Interviewer: The target is a PEBP-like protein from leotiomyceta fungi, possibly just one domain of it: MPAQAVSTALAALEEDPSKALGLSFAKNANIQPGQFIPRADALSAPTLSLPTSTTSPSQTYLVICLDLDPPFASFPFAGPINHWLQSAFRLSPPSSSSPSSANNNLITTDPFIINYFRPGPPPGAGPHRYLFLLYEQPENFDVKDHAPKDGKEVGVLPRIRWDLEGWERRVGVGGVVAANWFRSK

The starting binder is a 122-residue nanobody: QVQLVESGGGLVQAGGSLRLSCAASGRNFVIITMGWFRQAPGKERDIVAAIDRKTGDTYYADSVKGRFTISRDNAKNTVYLQMNSLKPEDTAVYYCNAIYVDLVLDKLKQSWGQGTQVTVSS

In silico complex, binder last:
């Protein structure tokens, strides 16, 4: 059974795609839910933006990226694989008069908790779904309690069969506030 | 690298049974899933059945549900495919598949066996 947050986020995106989390890569701006992105275009983490303006400009966010389909979409029993976990995203400082999408961009200076892994379905697999979930960061969250103590990149084994529900409870996040996804191979 | 060795293929009459085995060997790996794929002449390689090493959860292609059973022996890193009520359309080369973590490279890897022929005569 997929985690509740995954099922809920996918259903909400199907109902109203206009509320998708903003995702962009250098060659692929404003990614739409379900869009195909070649792995070569997703080598580094995407830029993120809020889908709507907020009245809480000091709010910070956590992001998680999950591969939902490893090793194969018909048999995703190695999934979800955690491809990214990073904290302290906040609205970038305004430098223009517009509250437009330029003011909705999210930036962070925190170290990774789980460093970004590019898409990597096995040879011969079809595309996998890469889901991005955005959460409001709890007030008591401190990246030093969650990031690798030695600063080393996170290996593949801790990412496999990621226990999203367990993580949500341990950190104390609420529901997902925005999501988006793309297919890649 | 993980090496996979299949056995148990052969020629059988329609309605008959066969049992395939596949053993994984090597060093410094953690098996995540194992399974069986098949490829008939001129066709793509298709998944038949798979099993999660840790939980024992299984998957079956619709064409084999109720006739084939996948099982595991974790102590031997081995999976089995019991194939009952075989039909001529089950004729194919059957390949063992493993998805594993290579602990030296710290990477998720895939390995295939060389395949074992199953022929179901009508």
């Amino acid at each position: 059974m997929p985690a509740q947050a995954v099922s809920t986020a996918l259903a909400a995106l199907e109902e109203d795609p206009s509320k998708a989390l903003g995702l962009s890569f250098a060659k692929n701006a404003n990614i739409q839910p379900g869009q195909f992105i070649p792995r070569a275009d997703a080598l580094s983490a995407p830029t993120l933006s809020l889908p709507t303006s907020t009245t809480s400009p000091s709010q910070t966010y956590l992001v998680i990226c999950l591969d939902l389909d490893p090793p194969f979409a018909s048999f995703p029993f190695a999934g979800p694989i955690n491809h990214w976990l990073q904290s302290a995203f906040r609205l970038s400082p305004p430098s223009s008069s517009s509250p437009s999408s330029a003011n909705n961009n999210l930036i962070t200076t925190d170290p990774f908790i789980i460093n970004y892994f590019r898409p990597g379905p096995p040879p011969g697999a079809g595309p996998h779904r890469y889901l991005f979930l955005l959460y409001e960061q709890p007030e008591n969250f401190d990246v030093k309690d969650h990031a690798p103590k030695d600063g080393k990149e996170v290996g593949v084994l801790p990412r496999i069969r990621w226990d999203l529900e367990g993580w949500e409870r341990r950190v104390g996040v609420g529901g997902v506030v925005a999501a988006n996804w793309f297919r890649s191979k | 690298q993980v090496q996979l060795v299949e056995s148990g293929g052969g020629l059988v009459q329609a309605g008959g049974s066969l049992r395939l085995s596949c053993a994984a060997s090597g060093r410094n790996f953690v098996i995540i899933t194992m399974g069986w794929f098949r490829q008939a002449p001129g066709k793509e390689r298709d998944i038949v059945a798979a099993i999660d090493r840790k939980t024992g959860d299984t998957y079956y292609a619709d064409s084999v549900k109720g006739r084939f059973t996948i099982s595991r022996d974790n102590a031997k890193n081995t999976v089995y495919l019991q194939m009952n009520s075989l039909k001529p359309e089950d004729t194919a080369v059957y390949y063992c598949n493993a998805i594993y973590v290579d602990l030296v490279l710290d990477k998720l890897k895939q390995s295939w066996g060389q395949g074992t022929q199953v022929t179901v005569s009508s």

How does it sit?

Designer: All structures and binding effects here are computed predictions, not measurements. Numbering is sequential along each chain, not by an antibody scheme. The nanobody mostly grips target loops. Its framework and CDR2 cover the target's aromatic Phe72, Phe75 and Phe77, while its Ile32 backbone and Asp52 side chain engage target Arg161. CDR3 reaches target Pro71, Pro123 and the stretch from Gly155 to the helical Leu157.

Interviewer: What happens in the opening round, with Ile51 to Trp in CDR2?

Designer: It ranks far worse than the start. Either side chain only grazes target Phe75, and binder Ile99 loses target Phe72. Position 51 usually points into a nanobody's core, so the bulky indole may disturb the binding face from behind.

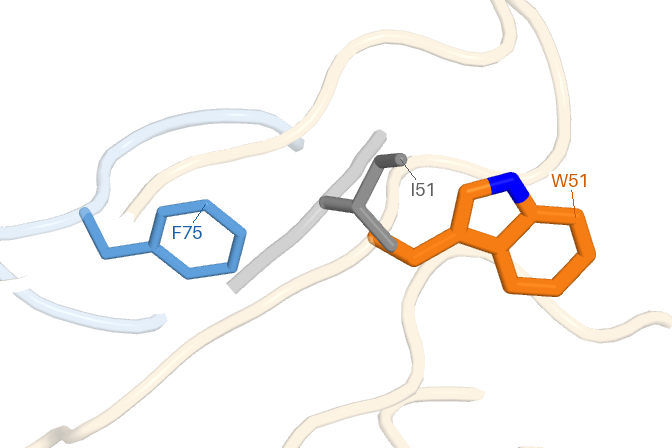
Ile51 to Trp beside target Phe75, with the old side chain gray, the new one orange and target residues blue. Each close-up shows one of several predicted models, with close polar atoms joined by dashes; the text follows the consensus of the predictions, so the two can differ.

Interviewer: What about Ile99 to Leu with Leu108 to Phe, both in CDR3?

Designer: The pair ranks about the same, and the start remains the running best. Leu99 keeps target Pro71 but gives up Phe72. Phe108 settles against target Ile81, Val156 and Ile160, which leucine only brushed. The changes may cancel, or both may matter little.

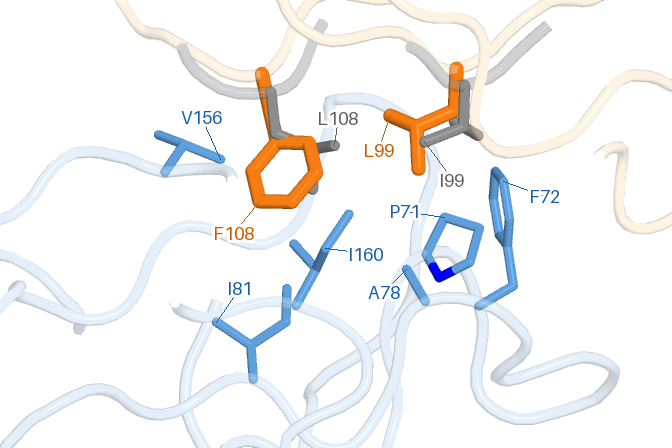
Ile99 to Leu and Leu108 to Phe, with target Pro71, Phe72, Ile81, Val156 and Ile160.

Interviewer: And Ile32 to Met in CDR1, with Ala50 to Val in CDR2?

Designer: That is a predicted loss. Met32 retains target Ile160 but loses Ala78 and the backbone hydrogen bond to Arg161. Val50 adds target Phe77 to its Phe75 contact, while binder Asp52 loses Phe77. The missing hydrogen bond could matter, but either substitution might be responsible.

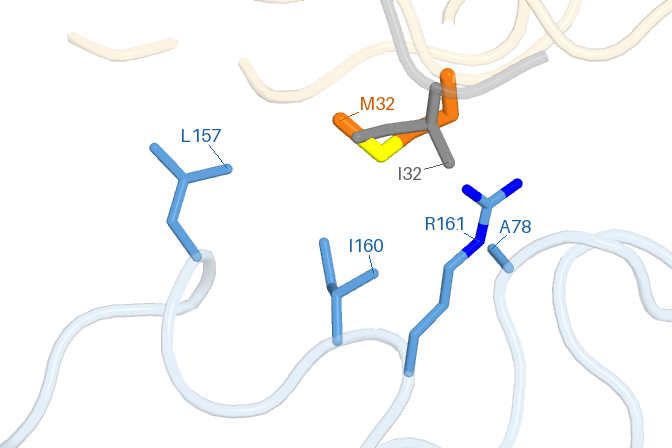
Ile32 to Met, with target Ala78, Leu157, Ile160 and Arg161.

Interviewer: How does Val101 to Phe fare in CDR3?

Designer: It is expected to be a far weaker binder. Valine rests against target Val156 and Leu157, whereas the phenylalanine variant cannot be placed reliably. I infer that this spot fits a compact hydrophobic group and lacks room for a ring.

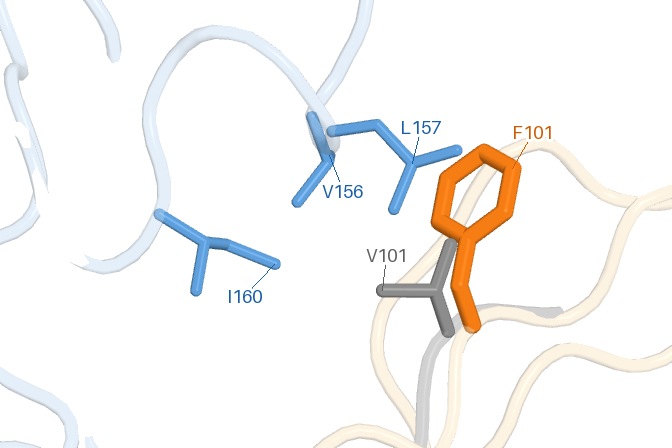
Val101 to Phe, with target Val156, Leu157 and Ile160.

Interviewer: What does Gln110 to Thr do, also in CDR3?

Designer: It ranks better and becomes the running best. Glutamine's hydrogen bond to the target's Pro123 backbone gives way to threonine lying against Pro71 and Phe72, a plausible home for its methyl group. The nanobody also repositions: its Phe37 and Ile99 gain target Phe75, and its Ala50 gains Phe77, while other contacts lapse. The benefit may come from that whole rearrangement.

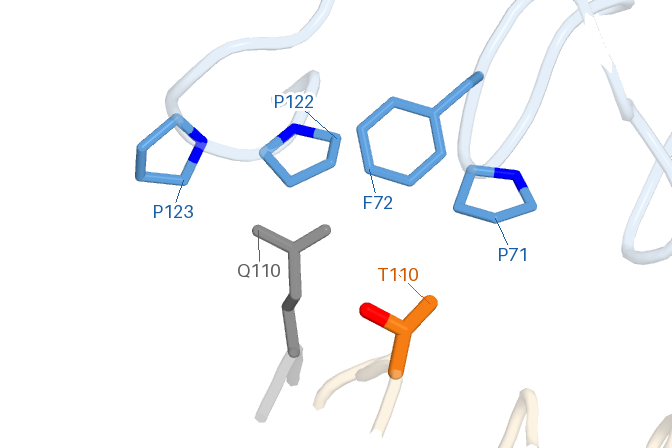
Gln110 to Thr, with target Pro71, Phe72, Pro122 and Pro123.

Interviewer: From there, what about Thr110 to Glu?

Designer: A large predicted loss follows. Glutamate leaves target Pro71 and Phe72 for Pro122, and the binder moves again. Unlike glutamine, it cannot donate a hydrogen bond to a backbone carbonyl, and its charge is probably poorly accommodated among these nonpolar rings.

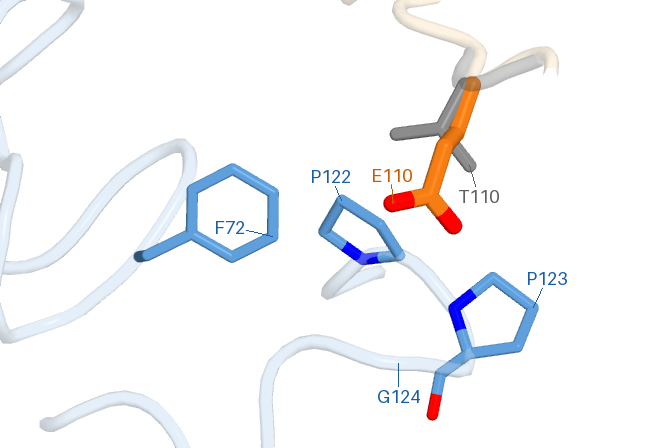
Thr110 to Glu, with the old binder overlaid on the new pose, near target Phe72, Pro122 and Pro123.

Interviewer: Suppose Ile99 to Val comes with Asp106 to Leu in CDR3?

Designer: The variant is predicted to bind far worse. In the running best, Ile99 touches target Pro71 and Phe75, and Asp106 lies against Gly155 and Val156, hydrogen bonding to the latter's backbone. The variant has no dependable placement. Valine shortens the reach and leucine cannot form that bond, but their effects are not separated.

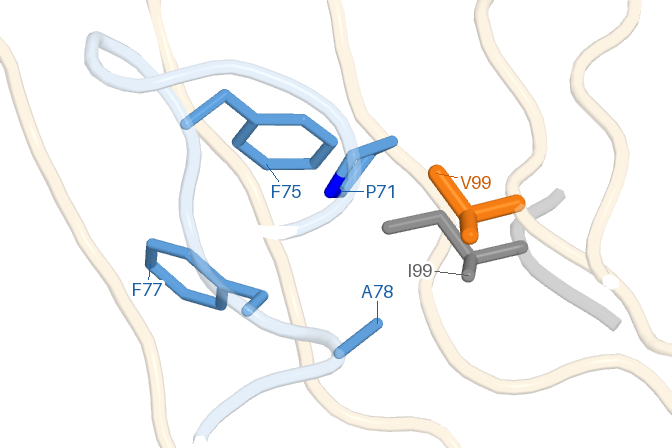
Ile99 to Val, with target Pro71, Phe75, Phe77 and Ala78.

Interviewer: And Ile32 to Leu with Asp106 to Asn?

Designer: This round ranks worse. Leu32 still meets target Ile160. Asn106 preserves the Gly155 contact and the bond to Val156's backbone, though it packs less against that valine. A neutral amide may accept the bond less strongly than a carboxylate, or leucine's different branching may cost something.

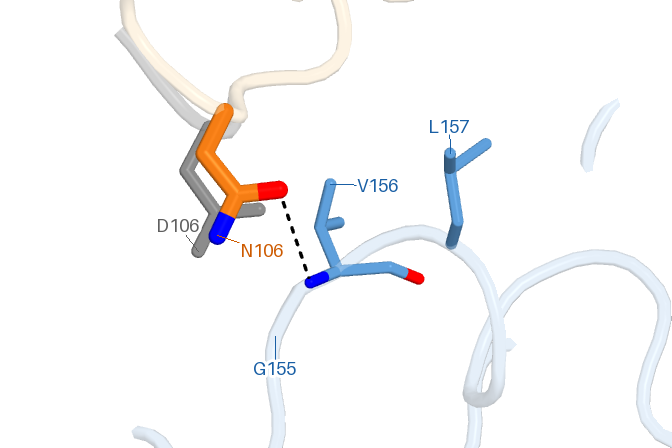
Asp106 to Asn, with target Gly155, Val156 and Leu157.

Interviewer: What comes of Asp106 to Glu plus Leu108 to Asn?

Designer: They are predicted to destabilize the complex greatly. Before, Asp106 bonds to the target's Val156 backbone and Leu108 touches target Ala78; afterward, the binding arrangement is uncertain. Glutamate may overreach with its extra carbon, and asparagine brings a polar group to a greasy patch. Either could be the cause.

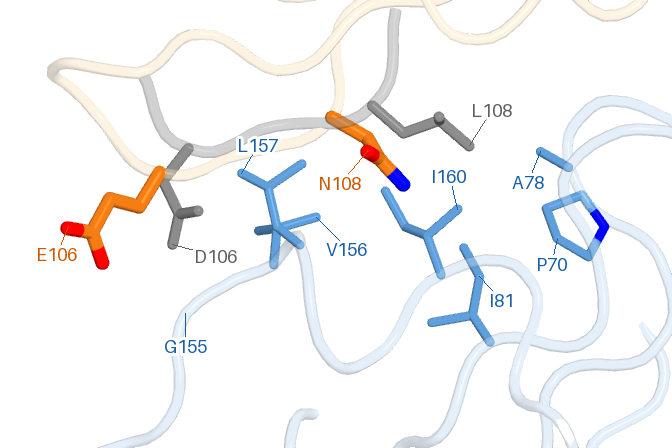
Asp106 to Glu and Leu108 to Asn, with target Ala78, Ile81, Gly155, Val156 and Ile160.

Interviewer: How about Val101 to Trp with Leu108 to Tyr?

Designer: That ranks far worse. The pair replaces side chains touching target Val156, Leu157 and Ala78, and no trustworthy arrangement emerges. Crowding at 101 would fit the earlier phenylalanine result, although tyrosine may contribute.

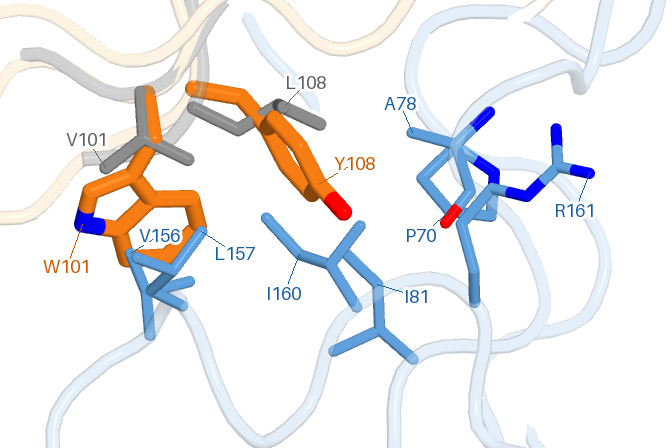
Val101 to Trp and Leu108 to Tyr, overlaid on the earlier design's pose, with target Ala78, Ile81, Val156, Leu157 and Ile160.

Interviewer: And Tyr59 to Leu in CDR2, with Asp106 to Ser?

Designer: A much weaker binder is expected. Leu59 keeps tyrosine's contact with target Phe77, but Ser106 only skims Gly155 and Val156 and loses the backbone hydrogen bond. Binder Leu108 also leaves target Ala78. Serine is probably too short, though removing the aromatic ring at 59 could hurt too.

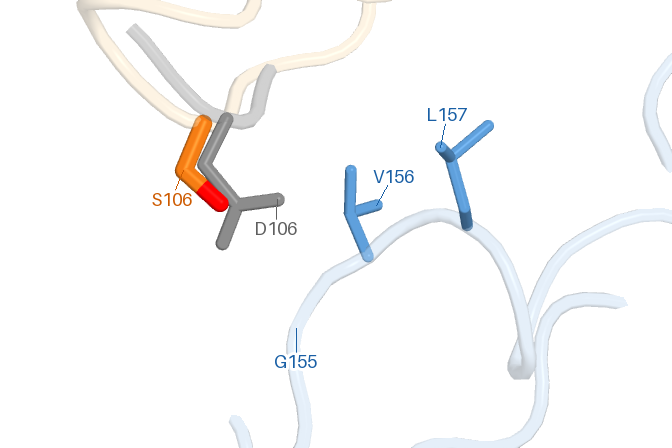
Asp106 to Ser, with target Gly155, Val156 and Leu157.

Interviewer: What about Leu108 to Ile together with Thr110 to Gln?

Designer: It is a predicted gain, and the new running best. Position 108 moves from target Ala78 to Val156. The restored glutamine trades Pro71 and Phe72 for Pro122 and the bond to Pro123's backbone. This design differs from the start only by Ile108, yet outranks the threonine design that beat the start, so isoleucine earns credit. Its branching near the backbone may suit the Val156 surface.

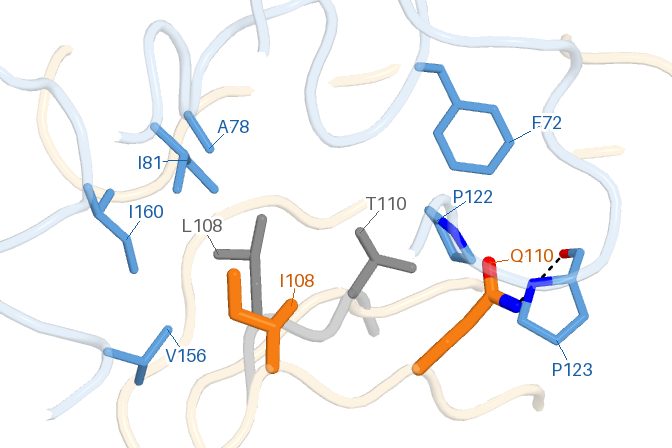
Leu108 to Ile and Thr110 to Gln, with target Phe72, Ala78, Pro122, Pro123 and Val156.

Interviewer: With that in place, what does Gln110 to Leu do?

Designer: It is predicted to bind worse. Leucine gives up target Pro122 and the Pro123 hydrogen bond for Pro71 and Phe72. The nanobody resettles, its Thr33 losing target Pro71 and its Phe37 losing Phe72. Threonine reached the same spot and helped alongside Leu108, so those contacts alone don't explain the outcome; size or the neighbor at 108 may matter.

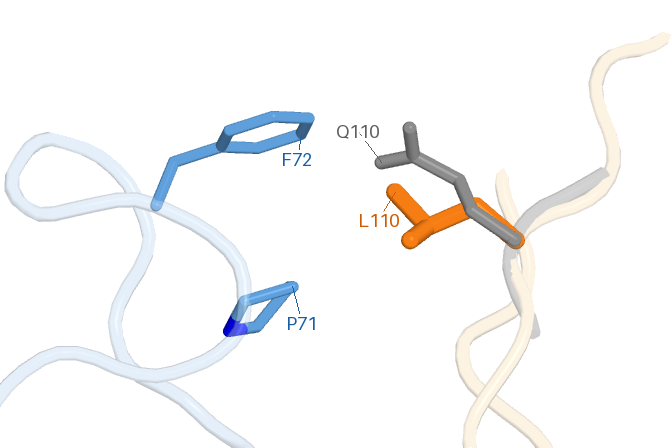
Gln110 to Leu, with the old binder overlaid on the new pose, near target Pro71 and Phe72.

Interviewer: And Ile31 to Leu in CDR1, with Arg53 to Met in CDR2?

Designer: The pair is predicted to stabilize the complex, and both carry forward. Neither position touches the target consistently, before or after, but binder Ile32 regains its backbone bond to target Arg161. Altered loop shape or less positive charge near that arginine might help, though direct contacts cannot say which substitution matters.

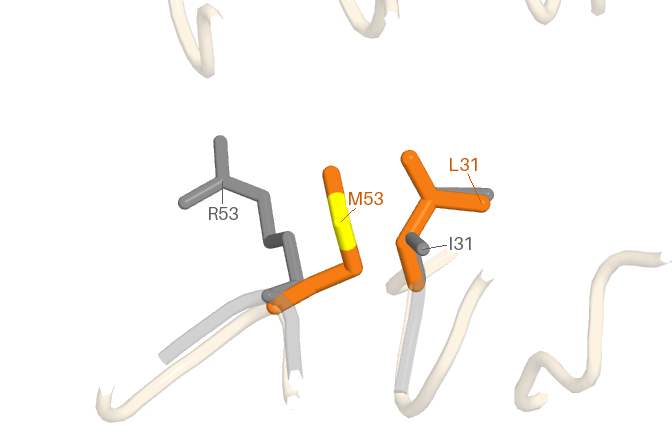
Ile31 to Leu and Arg53 to Met, with no target residue near enough to be drawn.

Interviewer: What happens with Ile108 to Leu and Gln110 to Asp?

Designer: It ranks worse than the running best. Ile108 nestles against target Val156 and Ile160, which leucine merely grazes. Asp110 touches target Pro122 but lacks the bond to Pro123. Both changes echo earlier results, so both may contribute.

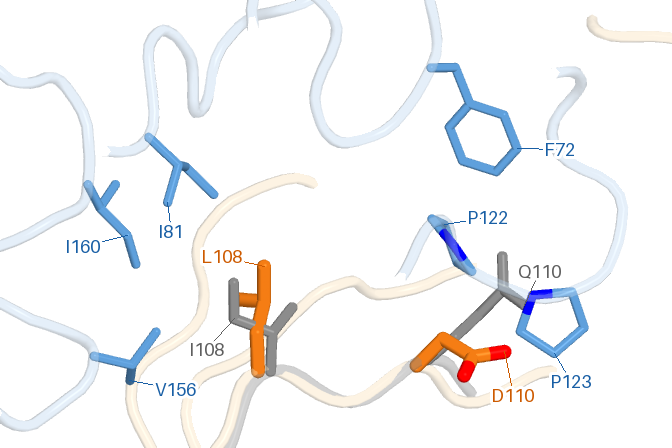
Ile108 to Leu and Gln110 to Asp, with target Ile81, Pro122, Pro123, Val156 and Ile160.

Interviewer: Which design is best overall?

Designer: The one carrying Ile31 to Leu, Arg53 to Met and Leu108 to Ile. It ranks far better than the start, with a confidently predicted interface: QVQLVESGGGLVQAGGSLRLSCAASGRNFVLITMGWFRQAPGKERDIVAAIDMKTGDTYYADSVKGRFTISRDNAKNTVYLQMNSLKPEDTAVYYCNAIYVDLVLDKIKQSWGQGTQVTVSS

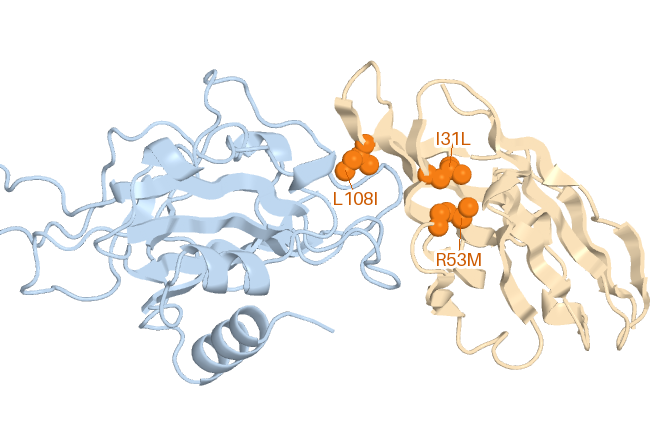
The whole final complex, with the target pale blue, the binder pale orange and side chains differing from the start as orange spheres.

Interviewer: So what does this target want from a binder?

Designer: The predictions favor nonpolar cover for its exposed rings, anchored by a few polar bonds. Binder Thr33, Phe37, Ile47, Ala50 and Tyr59 cover target Phe72, Phe75 and Phe77, while Ile99 meets Pro71 and Pro122. Target Arg161 takes a salt bridge from Asp52 and a backbone bond from Ile32.

In CDR3, they favor compact Val101 against target Leu157, Ile108 against Val156 and Ile160, and Asp106 bonding to Val156's backbone. Every replacement at 106 ranks worse, though always with another substitution alongside. Position 110 suits a neutral polar residue: glutamine bonding to target Pro123, or threonine in the Leu108 background. Leu31 and Met53 are favored as a pair. The predictions argue against aromatic bulk at 101, tryptophan at 51, and an acidic residue or leucine at 110.